Engineer: The target is an MPN domain-containing protein from Alphaproteobacteria.

Target sequence: MTRHQKTFAMETQHAPISAEERVVIYEARQILLRHLNQNPVLSSWQAVLDYCALTIRGEVERFHVLYLDKKNRLISDECLATGTVDHVPVYPREVLKRGLELNATALILVHNHPSGDPEPSRADITMTKEIRKGCQVLGLTLHDHIIVGIGREVSLRARGEI

Starting minibinder: MKKLKVDVNKFFYRKNGQLHANKKKVKKFLKTLSPEEKRQFIIQLMKVVIKQLKSSAKLSEKSIEQLIRLLMMFYRLFEYGKFPDQ

Structure prediction before any mutation:
């Protein structure tokens, strides 16, 4: 746990989350999810992070492709892999094929690290670069690859990896 | 301790007909609170927004989007203990 995560965890650990607090958080999350599913516009980095914080969670690694139109409206959020605790293969040609089928103009890659550590693996970076190359050939834009941990996210674009 | 003597509505204001939070006031007030009081305060802030979203009054799409943005901001405040930077 990093110093920032440790400090946050200590603050929340001073008192357990009450049942009443869990209900309010759950209701807030359901409202936010319902609205996002109606009109998901992902036109800013903060909007993308908020979407990820609400939707890309779980005990297993899940890889999502967010397909966007020219106005950065979410056309489809597609989970490519589920199930096992181990590595889940992502095939760039299937990601790109689906983008063309949806008439997307851009995409965002998102996946979670159930460990809570959002640091990208070498495989994450390599796969992202392959998809970016395909996007360039096909006239699509790869906006970013976001890795979601616990309470933190990493942007491969902000890190200069893409 | 459980009873906050503060009207949480004073941390909101309207701009162009839309509800906003006074982030500076919220941050300043949070610094005066224990961890348990911080949790209660943030929950109360979220409840204000949730109540507006669930009201029987017809809300414009623009008003709904602003309320959603506000709710998301408080949701992240609860998760991270601070407002997200730009």
């Amino acid at each position: 746990m990093t110093r920032h995560q440790k400090t946050f965890a200590m603050e929340t650990q001073h008192a357990p989350i009450s049942a009443e607090e869990r209900v309010v958080i759950y209701e807030a999350r359901q409202i936010l999810l319902r609205h996002l599913n109606q009109n998901p516009v992902l036109s800013s980095w903060q909007a993308v992070l908020d979407y990820c914080a609400l939707t890309i969670r779980g005990e297993v690694e899940r890889f999502h492709v967010l397909y966007l139109d020219k106005k950065n409206r979410l056309i489809s959020d597609e989970c490519l892999a589920t199930g096992t605790v181990d590595h889940v293969p992502v095939y760039p040609r299937e990601v790109l094929k689906r983008g063309l089928e949806l008439n997307a103009t851009a995409l965002i890659l998102v996946h979670n690290h159930p460990s809570g550590d959002p640091e990208p693996s070498r495989a994450d970076i390599t796969m992202t670069k392959e998809i970016r190359k395909g996007c360039q050939v096909l006239g699509l834009t790869l906006h970013d690859h976001i890795i979601v941990g616990i309470g933190r996210e990493v942007s491969l674009r902000a890190r200069g990896e893409i | 301790m459980k009873k906050l003597k503060v009207d949480v509505n004073k941390f909101f204001y309207r701009k162009n007909g839309q509800l906003h939070a006074n982030k500076k006031k919220v941050k300043k007030f949070l610094k005066t609170l224990s961890p348990e009081e911080k949790r209660q305060f943030i929950i109360q802030l979220m409840k204000v927004v949730i109540k507006q979203l669930k009201s029987s009054a017809k809300l414009s799409e623009k008003s709904i989007e602003q309320l959603i943005r506000l709710l998301m901001m408080f949701y992240r405040l609860f998760e991270y203990g601070k407002f997200p930077d730009q």

Analyst: All structures and binding outcomes here are computational estimates, and none has been measured.

Engineer: Does S56→G/I68→L undermine what the starting binder already does well?

Analyst: No, it is predicted to keep pace. Binder loop position 56 makes no steady contact either way. On helix 3, I68 lies against target L32 and H35, while leucine meets L32, L33 and L36 in a shifted pose. Hydrophobic contacts are gained and lost elsewhere, perhaps evening out. The start remains the parent sequence.

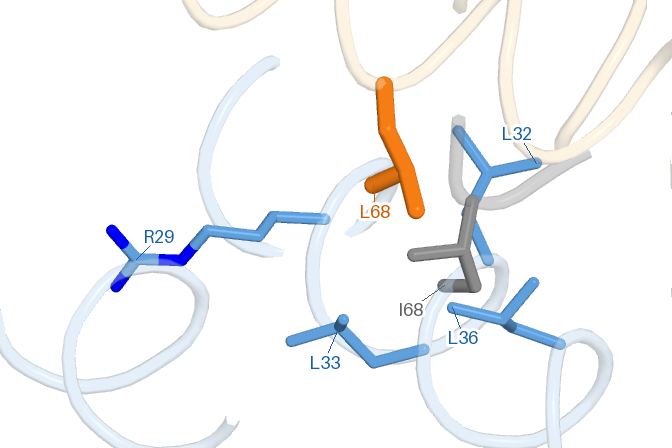
I68→L near target L32, L33 and L36, with the old binder laid onto the new pose, the old side chain gray, the new orange and target residues blue. Throughout, dashed lines are the polar contacts of just the one model drawn; the text goes by what most predictions agree on, which may be fewer bonds.

Engineer: What happens to binding in the K47→R/E79→M mutant?

Analyst: It is predicted to go up, so both mutations are kept. On helix 2, arginine loses the lysine's salt bridge to target E20. On helix 3, E79 has no steady contact, whereas methionine packs against target A53 and forms a backbone hydrogen bond with G151. Binder Y80 and K82 also gain polar contacts. This new foothold plausibly explains the gain, though neither mutation appears alone.

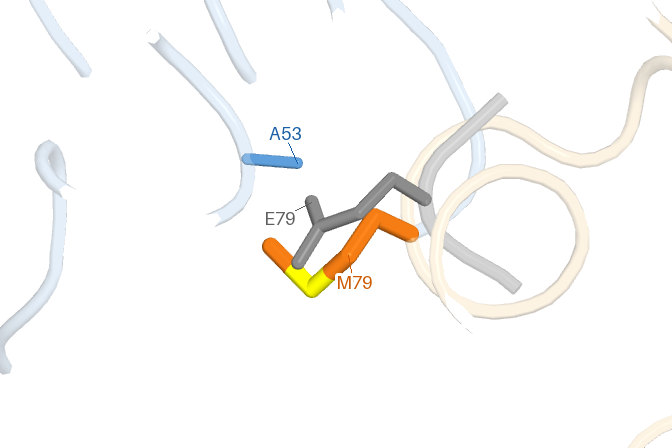
E79→M beside target A53, with the old binder overlaid on the new pose.

Engineer: Is R39→S/I64→V expected to increase affinity?

Analyst: No, little change is expected, and the parent sequence stays. Serine on helix 2 gives up arginine's salt bridge to target E21 and packing against I17, and only grazes H14. Binder position 64 skims target H35 either way. That salt bridge appears dispensable.

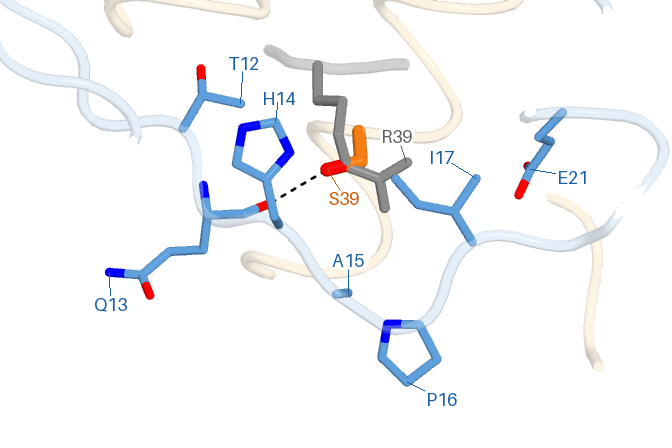
R39→S near target H14, I17 and E21.

Engineer: Does P35→I/R47→W undermine the parent sequence?

Analyst: No, predicted binding holds level, and neither mutation is kept. Binder position 35 stays off the interface. Tryptophan rests on target V24, which R47 only brushes, while binder R39 loses its salt bridge to target E21.

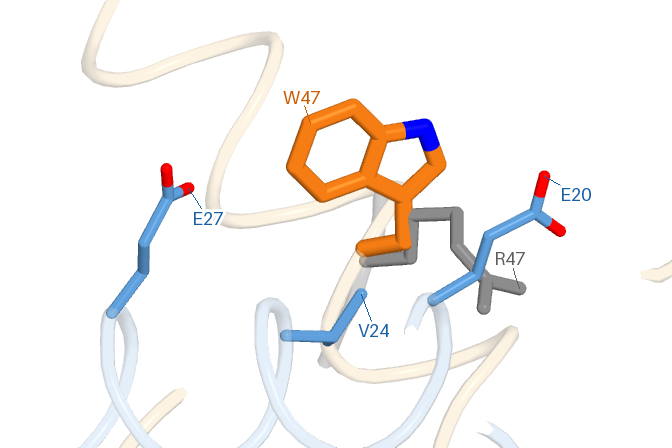
R47→W near target E20, V24 and E27.

Engineer: What happens to binding with R47→P/L71→R/G81→D?

Analyst: It is predicted to fall sharply, so the mutant is dropped. Binder L71, on helix 3, sits against nonpolar target A28, I31 and L32; arginine instead brings its positive charge close to target R29. Loop position 81 loses its backbone hydrogen bond to target G151. Proline touches target V24 but may distort helix 2. The pose shifts, and any of these mutations could contribute.

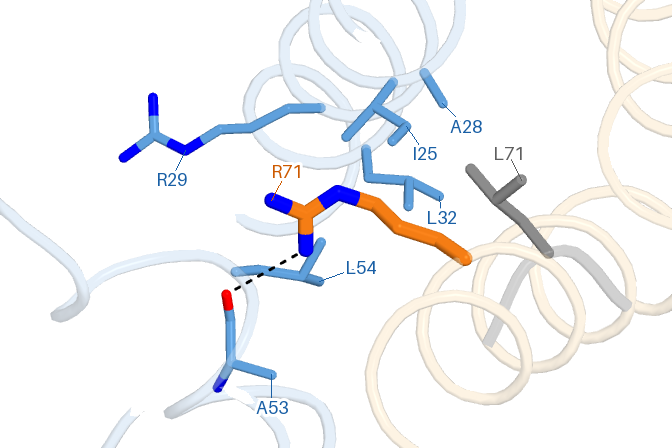
L71→R near target A28, R29, L32 and L54, with the old binder overlaid on the new pose.

Engineer: Is I43→V/I68→L/R76→Y expected to raise affinity?

Analyst: Yes, an increase is expected, and this becomes the parent sequence. V43 on helix 2 keeps isoleucine's contacts with target E21, V24 and I25, and binder position 68 still meets target H35. On helix 3, tyrosine trades arginine's salt bridge with target D50 for a hydrogen bond to Q46 and packing against L49. Binder D85 also gains a backbone hydrogen bond to target Q46. The contacts change most around Y76, but the credit belongs to the set.

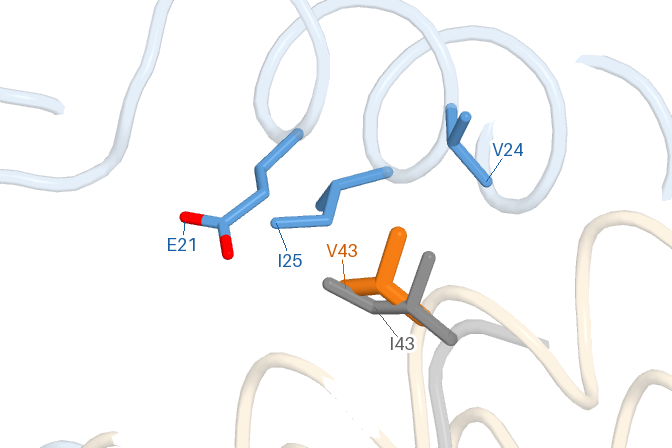
I43→V beside target E21, V24 and I25.

Engineer: Does S55→N/F78→L undermine that progress?

Analyst: No, it keeps pace in the predictions, and the parent sequence stands. Binder loop position 55 has no steady partner. On helix 3, leucine covers target I25 as phenylalanine does, suggesting the ring is unnecessary. Binder M46 gains packing against target V24 and I25 without evident benefit.

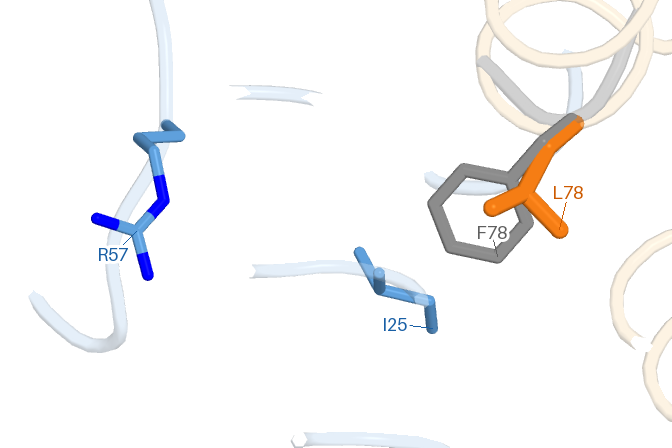
F78→L near target I25 and R57.

Engineer: How does binding respond to M72→W/Y76→F?

Analyst: It is predicted to go down, so neither mutation stays. Tryptophan on helix 3 retains methionine's contacts with target L32, D50 and L54 and adds A53. Phenylalanine keeps target L49 but, lacking tyrosine's hydroxyl, loses the hydrogen bond to Q46, along with the packing there. That loss or tryptophan's bulk could be responsible.

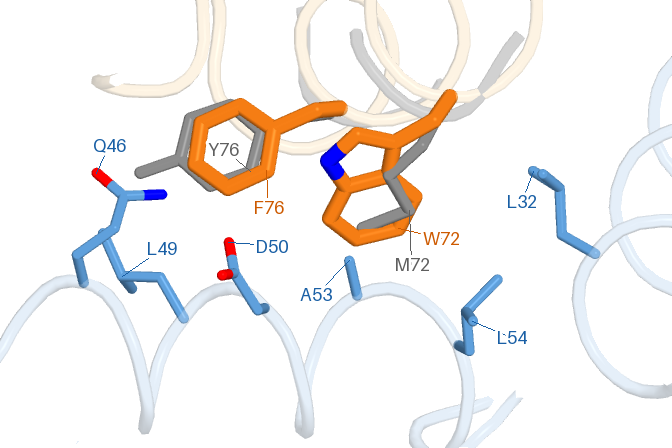
M72→W/Y76→F near target Q46, L49, D50 and L54.

Engineer: Is M72→H/Y76→H/M79→N expected to increase affinity?

Analyst: No, a decrease is expected, and the mutant is set aside. Binder H72 hydrogen bonds to target D50 but loses L32 and L54. Binder H76 keeps the hydrogen bond to target Q46, and N79 hydrogen bonds to target R57 where methionine packs against it. The added polar bonds may not repay the lost nonpolar packing, since polar groups must shed water to form them.

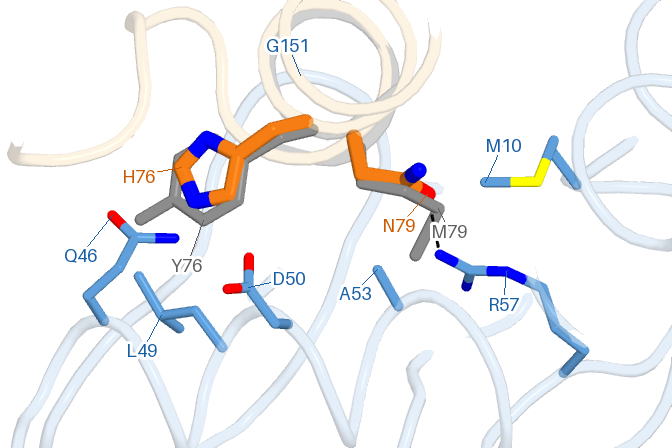
M79→N and Y76→H near target Q46, L49, A53 and R57.

Engineer: Does L59→K/F78→L undermine what the parent sequence does well?

Analyst: No, it is predicted to build on it, and both mutations carry forward. Binder L78 keeps target I25 and adds E21, while loop position 59 has no steady contact before or after. The pose shifts, bringing binder M46 onto target V24 and binder L53 onto target I31, as some other contacts lapse. F78→L is neutral alongside S55→N, so K59 may matter indirectly, but the contacts don't show how.

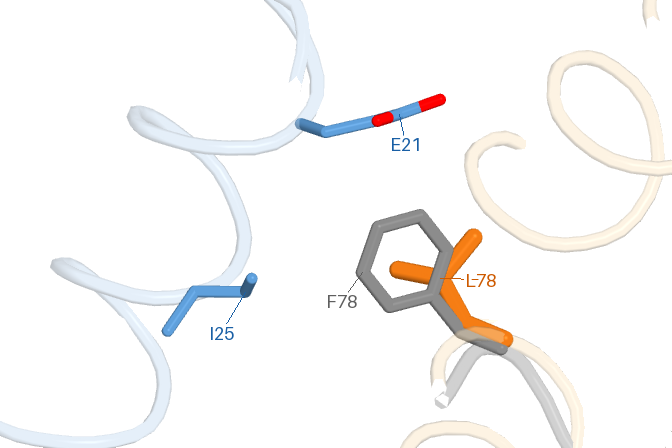
F78→L beside target E21 and I25, with the old binder overlaid on the new pose.

Engineer: What happens to binding in the R47→E/L68→M/Y75→E mutant?

Analyst: Predicted binding weakens, so the parent sequence stays. Binder R47 now forms a salt bridge with target E20, which glutamate cannot. Y75 on helix 3 covers target I25 and L54, whereas E75 meets L32 in a shifted pose. Binder M68 keeps target H35 and swaps L32 for I31. Replacing a ring with a charge among nonpolar residues is a plausible cost, though it isn't isolated.

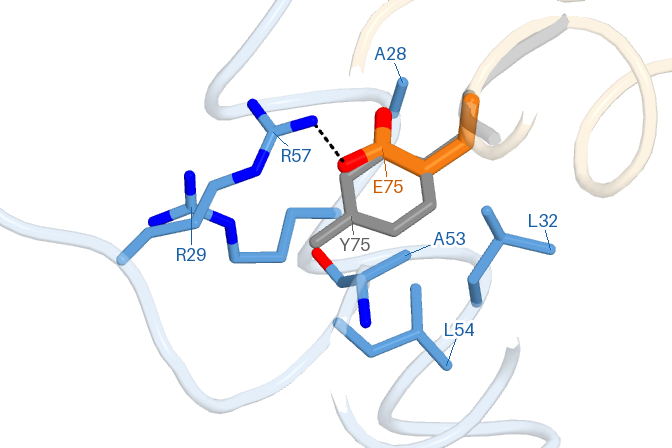
Y75→E near target R29, L32 and L54, with the old binder overlaid on the new pose.

Engineer: Should L71→W/K82→Y increase affinity?

Analyst: No, a large decrease is expected, and both are discarded. Binder loop position 82 has no steady contact either way. L71 fits against the small target A28, while tryptophan spreads across I25, A28, L32 and L54. The pose moves, and binder V43 and I50 lose target V24 and I31, respectively. The ring may be too large to let the helices settle as before.

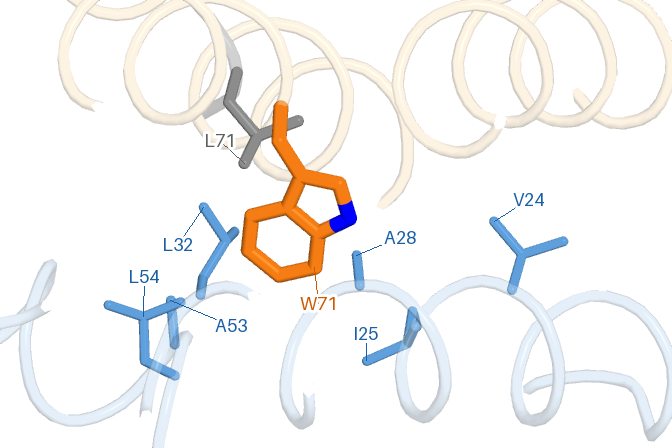
L71→W among target I25, A28, L32 and L54.

Engineer: Does M72→N/Y75→I undermine the parent sequence?

Analyst: Yes, modelled binding is weaker, so neither is kept. Binder N72 hydrogen bonds to target D50 and touches Q46 but loses L54. Binder I75 keeps target L54 and trades I25 for D50. The pose shifts, and binder M79 leaves target I17. These shorter side chains probably cover the nonpolar surface less well.

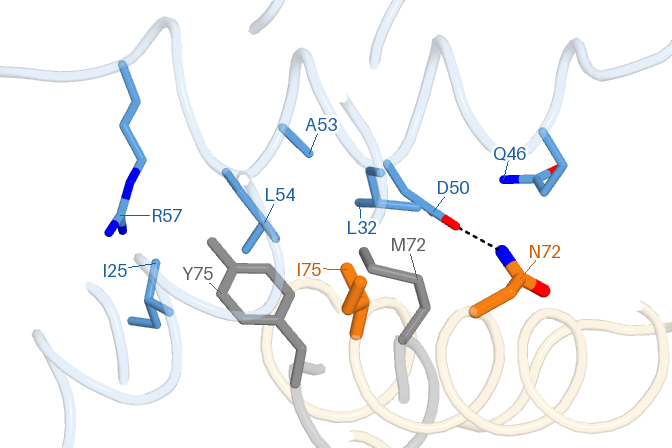
M72→N/Y75→I near target I25, Q46, D50 and L54.

Engineer: What does Q18→E/R47→K do to binding?

Analyst: It is predicted to stay put, and the parent sequence is unchanged. Binder position 18, in a strand, makes no steady contact. Lysine preserves arginine's salt bridge to target E20 and touches V24, so either positive side chain seems to serve.

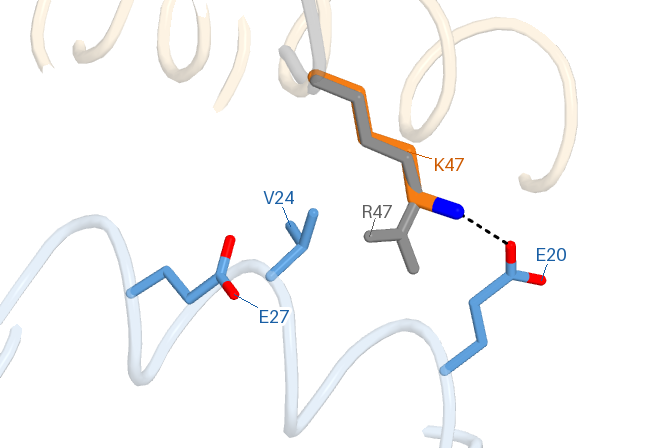
R47→K near target E20, V24 and E27.

Engineer: Is I50→L/L68→K expected to increase affinity?

Analyst: No, about the same affinity is expected, so neither is adopted. As the pose shifts, position 50 on helix 2 moves from target E27 and I31 to V24 and A28. Binder position 68 moves from target L32 and H35 to I31, perhaps using lysine's nonpolar stem. Binder R47 loses its bridge to target E20 with no apparent net cost.

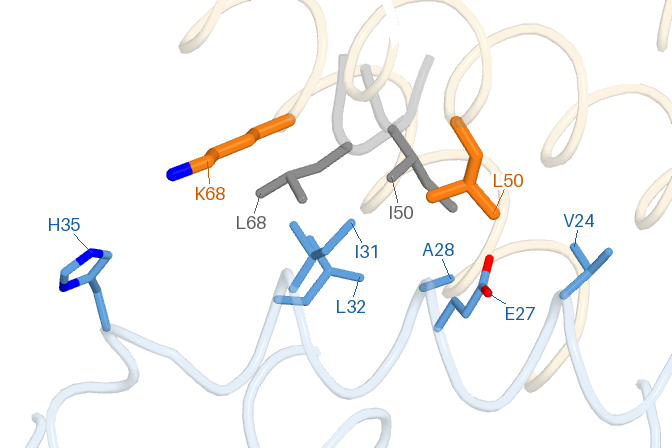
I50→L/L68→K near target V24, A28, I31 and H35, with the old binder overlaid on the new pose.

Engineer: Which design comes out best overall?

Analyst: The one carrying I43→V/K47→R/L59→K/I68→L/R76→Y/F78→L/E79→M, which is predicted to bind far better than the start and has a confidently modelled interface.

Final sequence: MKKLKVDVNKFFYRKNGQLHANKKKVKKFLKTLSPEEKRQFIVQLMRVVIKQLKSSAKKSEKSIEQLLRLLMMFYYLLMYGKFPDQ

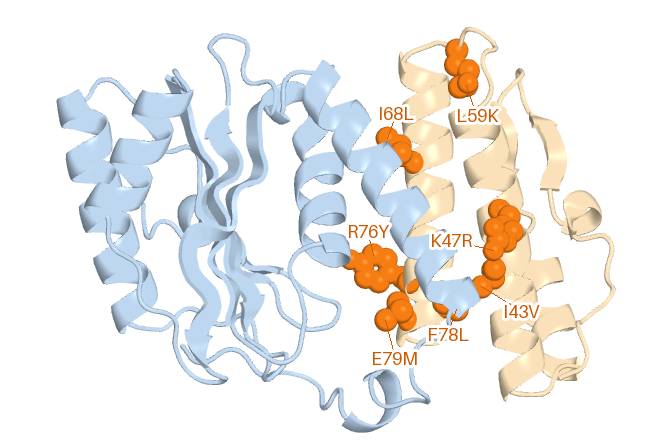
The final complex, with the target pale blue, the binder pale orange and side chains that differ from the start as orange spheres.

Engineer: What does this target want from a binder?

Analyst: The predictions favor a mostly nonpolar face on helices 2 and 3. Binder V43, M46, I50 and L53 cover target V24 and I31. On helix 3, they favor leucine at 71 against target A28, methionine at 72 and tyrosine at 75 over target L54, and leucine at 78 on target I25. Methionine at 79 reaches target I17, and binder Y80 meets the target loop at I150 and G151. Tyrosine at 76 belongs to an improving set, though it has no steady contact in the final pose.

Binder R39, R47 and K54 pair with target E21, E20 and E27, respectively, yet positions 39 and 47 tolerate change, as does 68. The predictions disfavor charge or bulk at 71, polar residues at 72, and giving up the ring at 75. They also suggest caution with proline in helix 2, tryptophan at 72, and replacing Y76 or M79. Each warning is inferred from combined mutations.